Engineer: The target is a DUF1048 domain-containing protein from an unclassified Amycolatopsis.

Target sequence: MGIQEAIEGKKQWRAQMARVKALPPDYRIVYKEIQKYVFKVGVLESLGEPPLSGIVDFFEEGAAAGKGALELIGADVAAFCDDLLEESRT

Starting nanobody, numbered sequentially along its chain: QVQLQESGGGLVQAGGSLRLSCAASGYLSGIIPIGWYRQAPGKEREFVAAILKNGNAYYADSVKGRFTISRDNAKNTVYLQMNSLKPEDTAVYYCAARHMFISGRSYWGQGTQVTVSS

Predicted starting complex, target first:
């Protein structure tokens, strides 16, 4: 990874964290749970930079549509994460 | 891989209706929403509506009550019923399956033009 790529990656990660911080509280909690779950399985680095950018897009759309986080993904966050990880495998 | 093909666009008068279809081929897990986005000339692309495989749907405020998204899982096809159309709804409508981990890996259709005349 080159120096310019490392600087760009850090900027993208910080921008993503700012987006997460701007989400309603229930979405922030669920995002952190998803992040912990995916990190525990050890696949984050293989899922791109920054990881979970698609989840942030999804949550922003759901929040703007007036959906609560668990209303959007269901009450079983672990089941959602299992399904998400199954999709990440080719 | 997932491939998406839109159909059903066209010209319609204000107050009229159109039904867009998005046929998906390939495997999609039930957690990947398939949705509609639109882009008018000179404007940024905006979210319209999306639906998960389990039928859970969500909408942009600008279309709530007028547009209904639905999904036929047997045909792997998503529909957007657009009622009470306004000239402001004129845009190219894109079907998309959003990649949950990486924004750049999302699958997009070619787009279908919807034109609403006053």
């Amino acid at each position: 990874m080159g120096i310019q790529e490392a600087i760009e990656g850090k900027k993208q990660w910080r921008a993503q964290m700012a987006r997460v911080k701007a989400l309603p509280p229930d979405y922030r909690i669920v995002y952190k749970e998803i992040q912990k779950y995916v990190f525990k399985v050890g696949v984050l680095e293989s899922l791109g930079e920054p990881p979970l950018s698609g989840i942030v897009d999804f949550f922003e759309e759901g929040a703007a549509a007036g959906k609560g986080a668990l209303e959007l993904i269901g009450a079983d966050v672990a089941a959602f994460c299992d399904d998400l990880l199954e999709e990440s495998r080719t | 891989q997932v491939q998406l093909q839109e159909s059903g666009g066209g010209l319609v008068q204000a107050g009229g209706s159109l039904r867009l279809s998005c046929a998906a081929s390939g495997y999609l897990s039930g957690i990947i929403p398939i949705g509609w986005y639109r882009q008018a000339p000179g404007k940024e692309r905006e979210f319209v509506a999306a639906i998960l495989k389990n039928g859970n749907a969500y909408y942009a405020d600008s279309v709530k009550g007028r547009f209904t998204i639905s999904r036929d899982n047997a045909k792997n096809t998503v529909y957007l019923q657009m009622n009470s159309l306004k000239p402001e709804d004129t845009a190219v409508y894109y079907c998309a399956a959003r990649h949950m981990f990486i924004s750049g890996r999302s699958y997009w259709g070619q787009g279908t033009q919807v034109t609403v005349s006053s």

All structures and binding changes here are computer predictions, not laboratory measurements.

With the starting nanobody as the template, does Ile31Val/Met100Ile/Ser103Arg outperform it at binding?

Analyst: No, it is predicted to underperform. Val31 and Ile100 keep their positions' contacts. Arg103 trades hydrogen bonds to target Ser53 and Asp57 for a salt bridge with Asp57, but sits near target Arg19. Repulsion there may contribute, though no replacement is isolated.

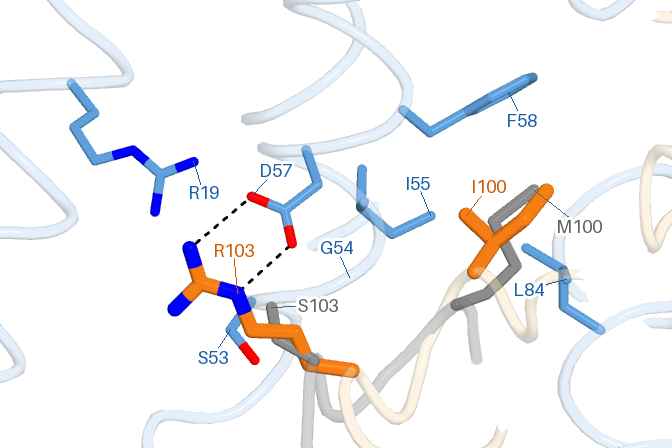
Met100Ile/Ser103Arg, with old side chains gray, new ones orange, and target residues including Arg19, Ile55 and Asp57 blue. Here and below, any dashes link polar atoms that lie close in one sampled model; some don't hold up in repeat predictions, and the text doesn't count them.

Engineer: Is Leu28Asn/Leu52Ile/Asn56Gly likely to harm binding?

Analyst: No, it is predicted to be neutral. Ile52 still rests against target Phe58, and Asn28 only grazes target Glu87. Gly56 loses hydrogen bonds to the target backbone at Glu71 and Leu72, perhaps offset by a new salt bridge between binder Lys53 and target Asp83.

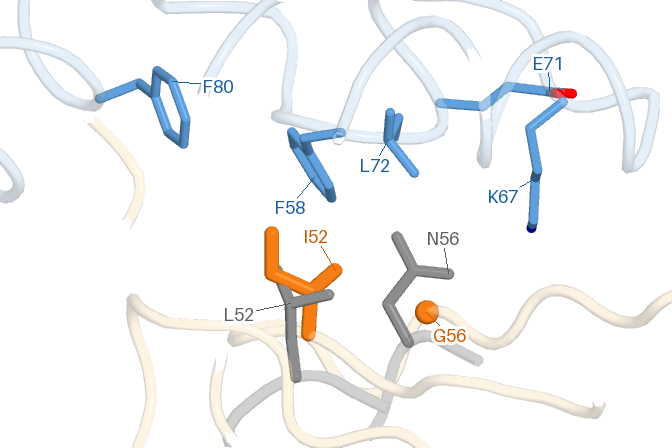
Leu52Ile/Asn56Gly with target Phe58, Glu71 and Leu72.

Engineer: Claim: Tyr27Leu/Ala57Gly/Tyr58Asp binds better than the template. Agree or disagree?

Analyst: Disagree; predicted binding is about equal. Binder Tyr58, in CDR2, lies against target Phe58, Glu61, Gly62, Ala65, Lys67 and Leu72. Asp58 keeps only Lys67, forming a salt bridge, while Gly57 loses a backbone hydrogen bond to that lysine. Leu27 stays peripheral. The pose shifts, with binder Ile32 taking over from Ile31 against target Asp83 and Leu84.

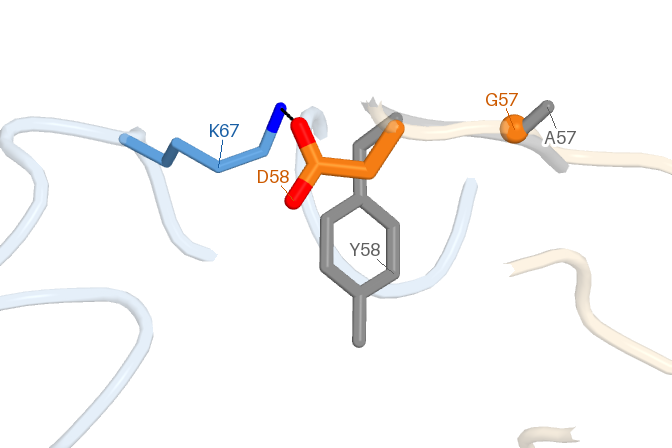
Ala57Gly/Tyr58Asp with target Lys67, the old binder overlaid on the new pose.

Engineer: For binding, is Ile102Val an upgrade or a downgrade?

Analyst: Neither; the prediction is a sideways move. The shorter CDR3 side chain only brushes target Leu47 and Gly48, where isoleucine packs, suggesting that close packing there is dispensable.

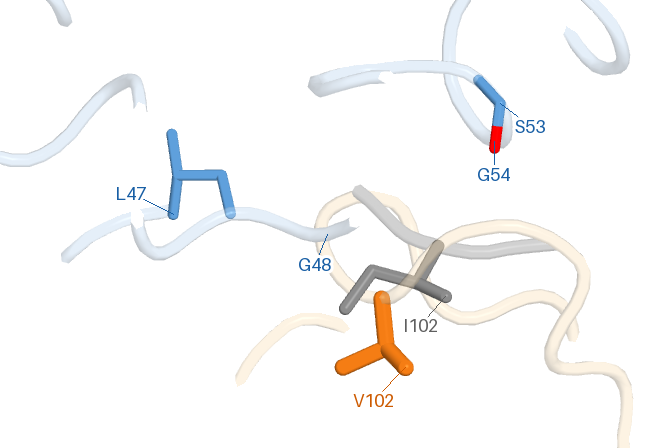
Ile102Val with target Leu47 and Gly48.

Engineer: Does the Tyr58Met design outperform the template?

Analyst: No, it is expected to bind worse. Methionine lacks both the ring that lies against the target and the hydroxyl that can hydrogen-bond to target Glu61. Those losses may matter, but there is no reliable pose to confirm it.

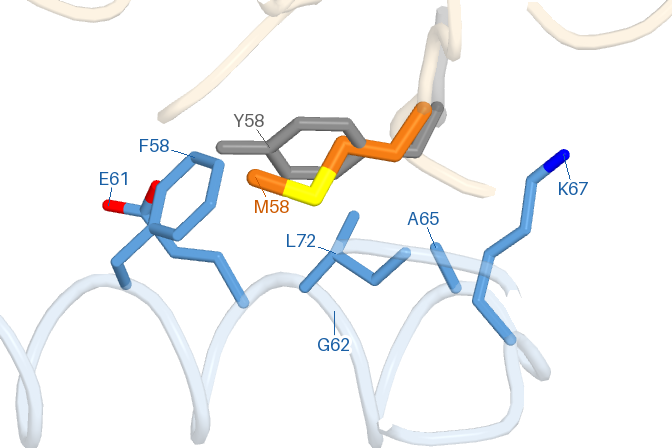
Tyr58Met with target Phe58, Glu61 and Lys67.

Engineer: Is Ser29Asn likely to be harmful?

Analyst: No, it is modelled as neutral. This CDR1 position loses its hydrogen bond to target Glu87 but still leans on that residue, so the bond appears to add little.

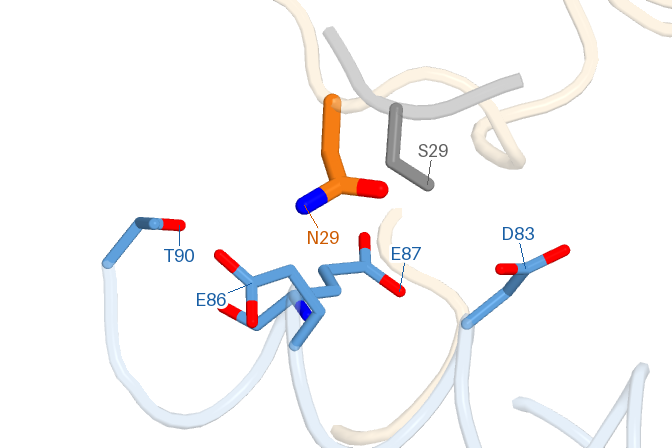
Ser29Asn with target Asp83 and Glu87.

Engineer: Claim: Asn56Thr makes a better binder than the template. Agree?

Analyst: Disagree; computed binding is about equal. Threonine gives up the CDR2 hydrogen bonds to target Glu71 and Leu72. The pose shifts, and binder Leu28 and Gly30 gain backbone hydrogen bonds to target Ser88 and Leu84, which may compensate.

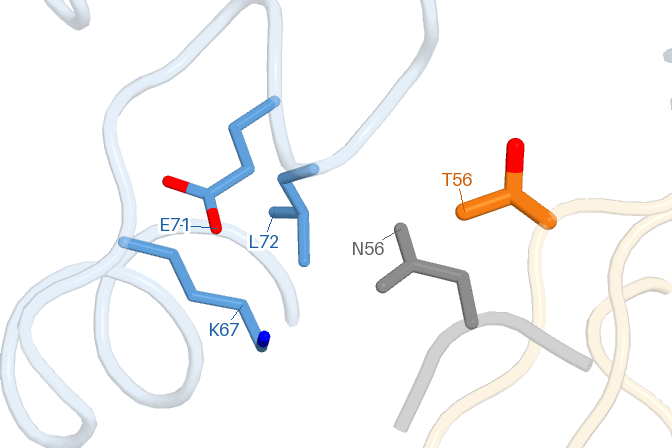
Asn56Thr with target Lys67, Glu71 and Leu72.

Engineer: Is Ser29Gly/Arg98Leu/Ile102Gly an upgrade or a downgrade?

Analyst: A large predicted downgrade. It removes the side chains that hydrogen-bond to target Glu87, form a salt bridge with target Asp57 and cover target Leu47 and Gly48. The glycines may also loosen the loops, but the design cannot be placed reliably, and this result alone singles out no replacement.

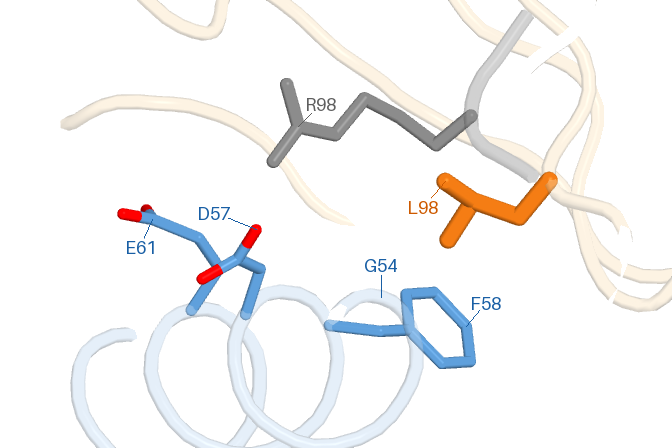
Arg98Leu with target Gly54, Asp57, Phe58 and Glu61.

Engineer: Does Tyr58Trp outperform the template?

Analyst: No, it underperforms in the prediction, and its pose is uncertain. Tryptophan is aromatic but bulkier, with no hydroxyl for target Glu61. An aromatic ring alone apparently cannot reproduce tyrosine's fit.

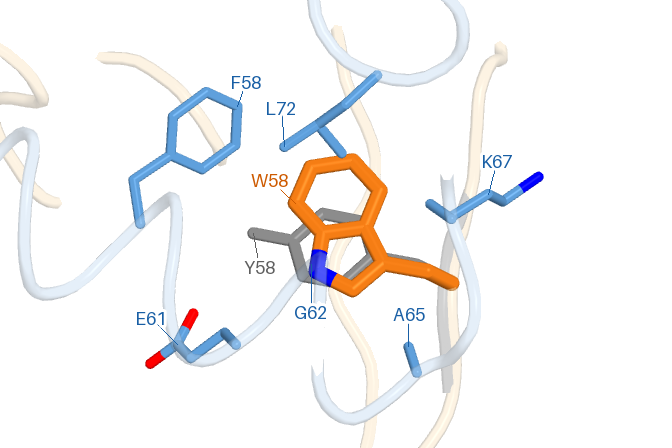
Tyr58Trp overlaid on the earlier pose, with target Phe58, Glu61 and Lys67.

Engineer: Is Ile31Trp likely to harm binding?

Analyst: Yes, it is predicted to be harmful. Tryptophan keeps the CDR1 contacts with target Phe80, Asp83 and Leu84 and adds Ile73. However, binder Phe101 loses a backbone hydrogen bond to target Leu52 and its contact with target Ser88. Extra bulk in one loop may unsettle another.

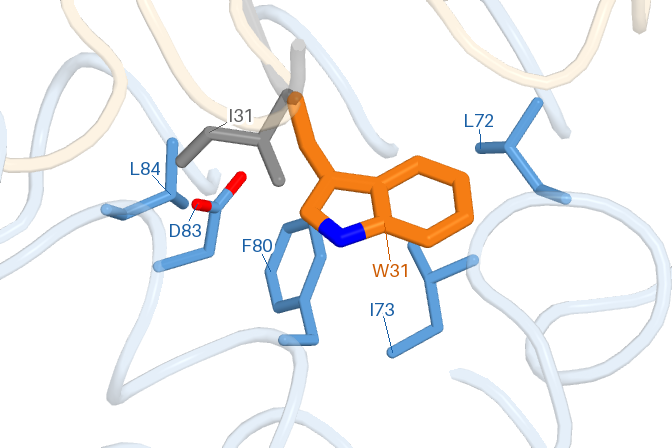
Ile31Trp with target Ile73, Phe80, Asp83 and Leu84.

Engineer: Claim: Ile31Lys/Tyr58Glu/His99Ser binds better than the template. Agree or disagree?

Analyst: Disagree; it is predicted to bind far worse, with no dependable pose. Judging from the template, Lys31 would bring charge to target Phe80 and Leu84, and Glu58 would approach the like-charged target Glu61. Binder His99 only skims target Gly54. The three effects cannot be separated.

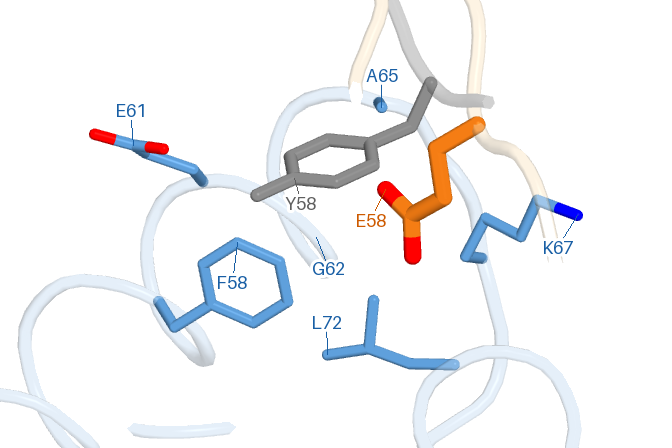
Tyr58Glu with target Phe58, Glu61 and Lys67.

Engineer: Is Ser29Gly/Arg98Leu/Ile102Glu an upgrade or a downgrade?

Analyst: A predicted upgrade, and it becomes the template. The hydrogen bond to target Glu87 and the salt bridge to target Asp57 disappear, while Glu102 contacts target Leu47 despite the nearby negative charge of target Glu49. Binder Ile32 takes over from Ile31 against target Phe80 and Leu84. These contacts don't clearly explain the gain. Still, the design differs from Ser29Gly/Arg98Leu/Ile102Gly only at 102, so glutamate is much preferred to glycine in this setting, perhaps because glycine leaves CDR3 too flexible.

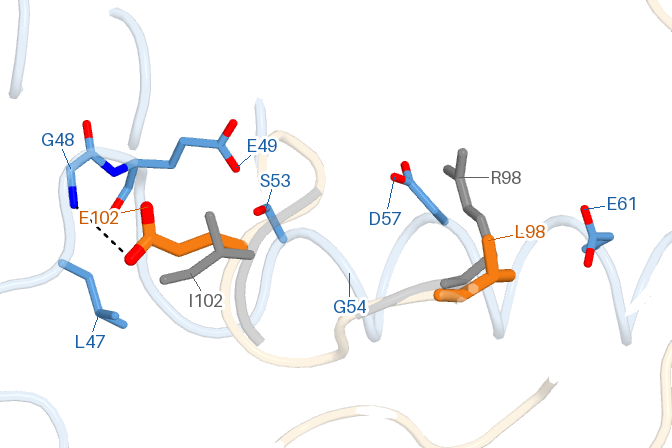
Arg98Leu/Ile102Glu with target Leu47, Glu49, Asp57 and Glu61.

Engineer: Does Leu52Asn outperform this new template?

Analyst: No, it is predicted to underperform badly, and its placement is unclear. Binder Leu52 sits against target Phe58, and a polar amide is probably a poor partner for that hydrophobic ring.

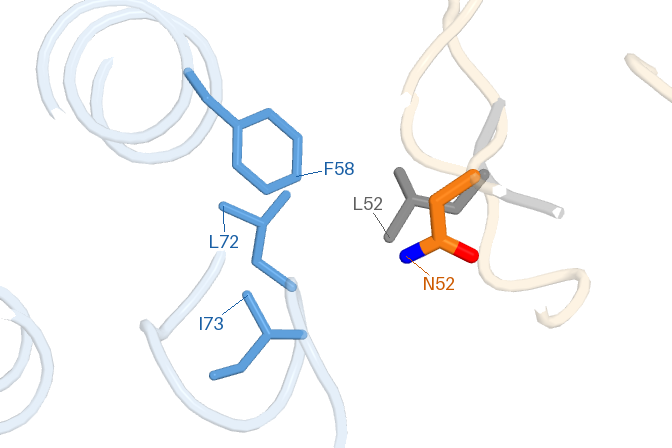
Leu52Asn with target Phe58, Leu72 and Ile73.

Engineer: Is Leu52Phe likely to be harmful?

Analyst: Yes, it is expected to be very harmful, and no trustworthy pose emerges. Phenylalanine is hydrophobic but may be too large for the space beside target Phe58. Isoleucine's tolerance in an earlier design fits a need for both modest size and nonpolar character.

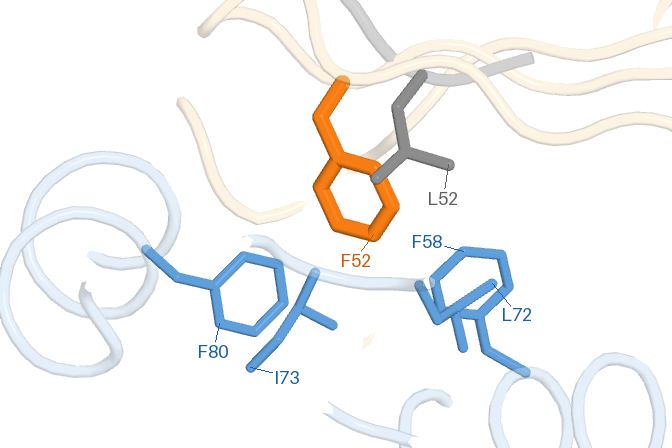
Leu52Phe with target Phe58, Ile73 and Phe80.

Engineer: Claim: Arg105Tyr makes a better binder than the template. Agree or disagree?

Analyst: Agree, it is predicted to bind better and becomes the template. This CDR3 arginine hardly reaches target Leu47, whereas tyrosine lies against target Glu61 and hydrogen-bonds to it. Binder Ile32 also gains contacts with target Ile55 and Phe58. These gains plausibly outweigh losses such as the backbone bond between binder Met100 and target Ile55.

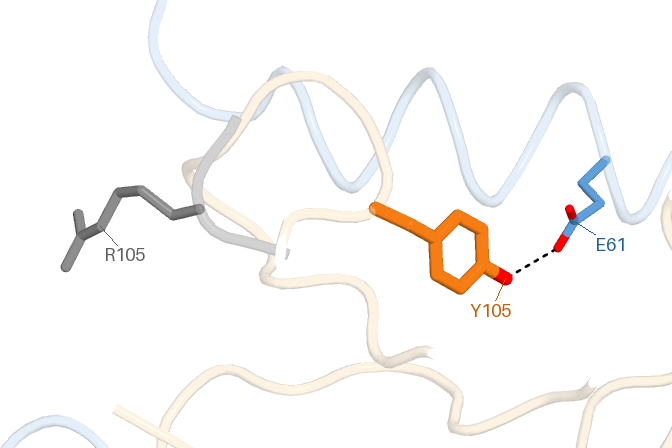
Arg105Tyr with target Glu61, the old binder overlaid on the new pose.

Engineer: Is Ile31Met/Leu52Trp/Asn54Val an upgrade or a downgrade?

Analyst: A large computed downgrade, with an unreliable pose. In the template, binder Ile31 only brushes target Leu84, binder Leu52 nestles against target Phe58 and Ile73, and binder Asn54 hydrogen-bonds to the backbone of target Leu72. Crowding by tryptophan would fit the Leu52Phe result, but valine also removes a polar side chain, so the cause remains open.

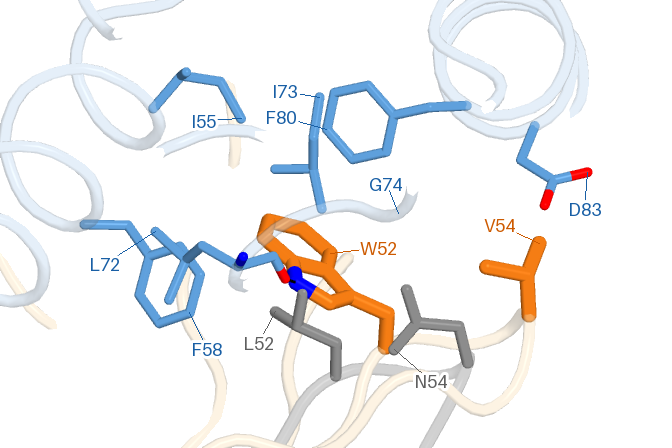
Leu52Trp/Asn54Val with target Phe58, Leu72 and Ile73.

Engineer: Which design is best overall?

Analyst: Ser29Gly/Arg98Leu/Ile102Glu/Arg105Tyr, which is predicted to bind far better than the starting nanobody, with a confidently modelled interface.

Its sequence: QVQLQESGGGLVQAGGSLRLSCAASGYLGGIIPIGWYRQAPGKEREFVAAILKNGNAYYADSVKGRFTISRDNAKNTVYLQMNSLKPEDTAVYYCAALHMFESGYSYWGQGTQVTVSS

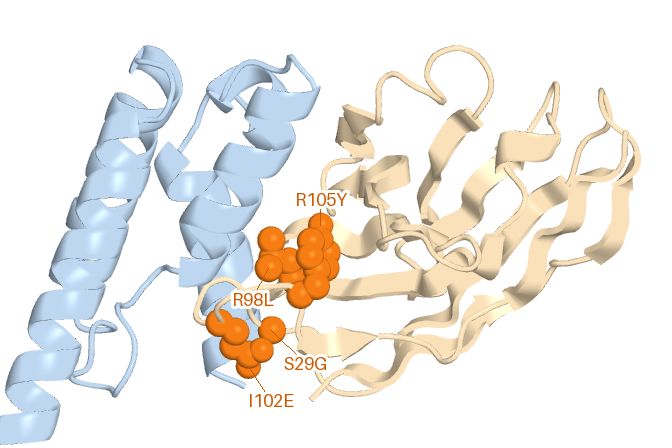
The final complex, with the target pale blue, the binder pale orange and side chains that differ from the start as orange spheres.

Engineer: What does this target want from a binder?

Analyst: The predictions favor a hydrophobic centre, with binder Ile32, Pro33, Leu52 and Leu98 around target Phe58, and binder Met100 against target Ile55, Leu84 and Leu85. Binder Phe101 extends the packing to target Val43 and Leu52.

Around that centre, they favor tyrosines at binder positions 37, 58 and 105, hydrogen-bonding to target Glu61. Binder Lys53 pairs with target Asp83 and Glu87, and the CDR3 backbone bonds to target Gly54 and Asp57. Several of these contacts are never probed by a replacement, so their importance is inferred from the structure.

On the binder, the predictions favor a medium aliphatic side chain at 52, avoiding polar or aromatic ones, and tyrosine over methionine or tryptophan at 58, although aspartate is tolerated in one shifted, combined design. Positions 29 and 56 are more forgiving. Tryptophan at 31 is disfavored, as is glycine at 102 alongside Ser29Gly/Arg98Leu.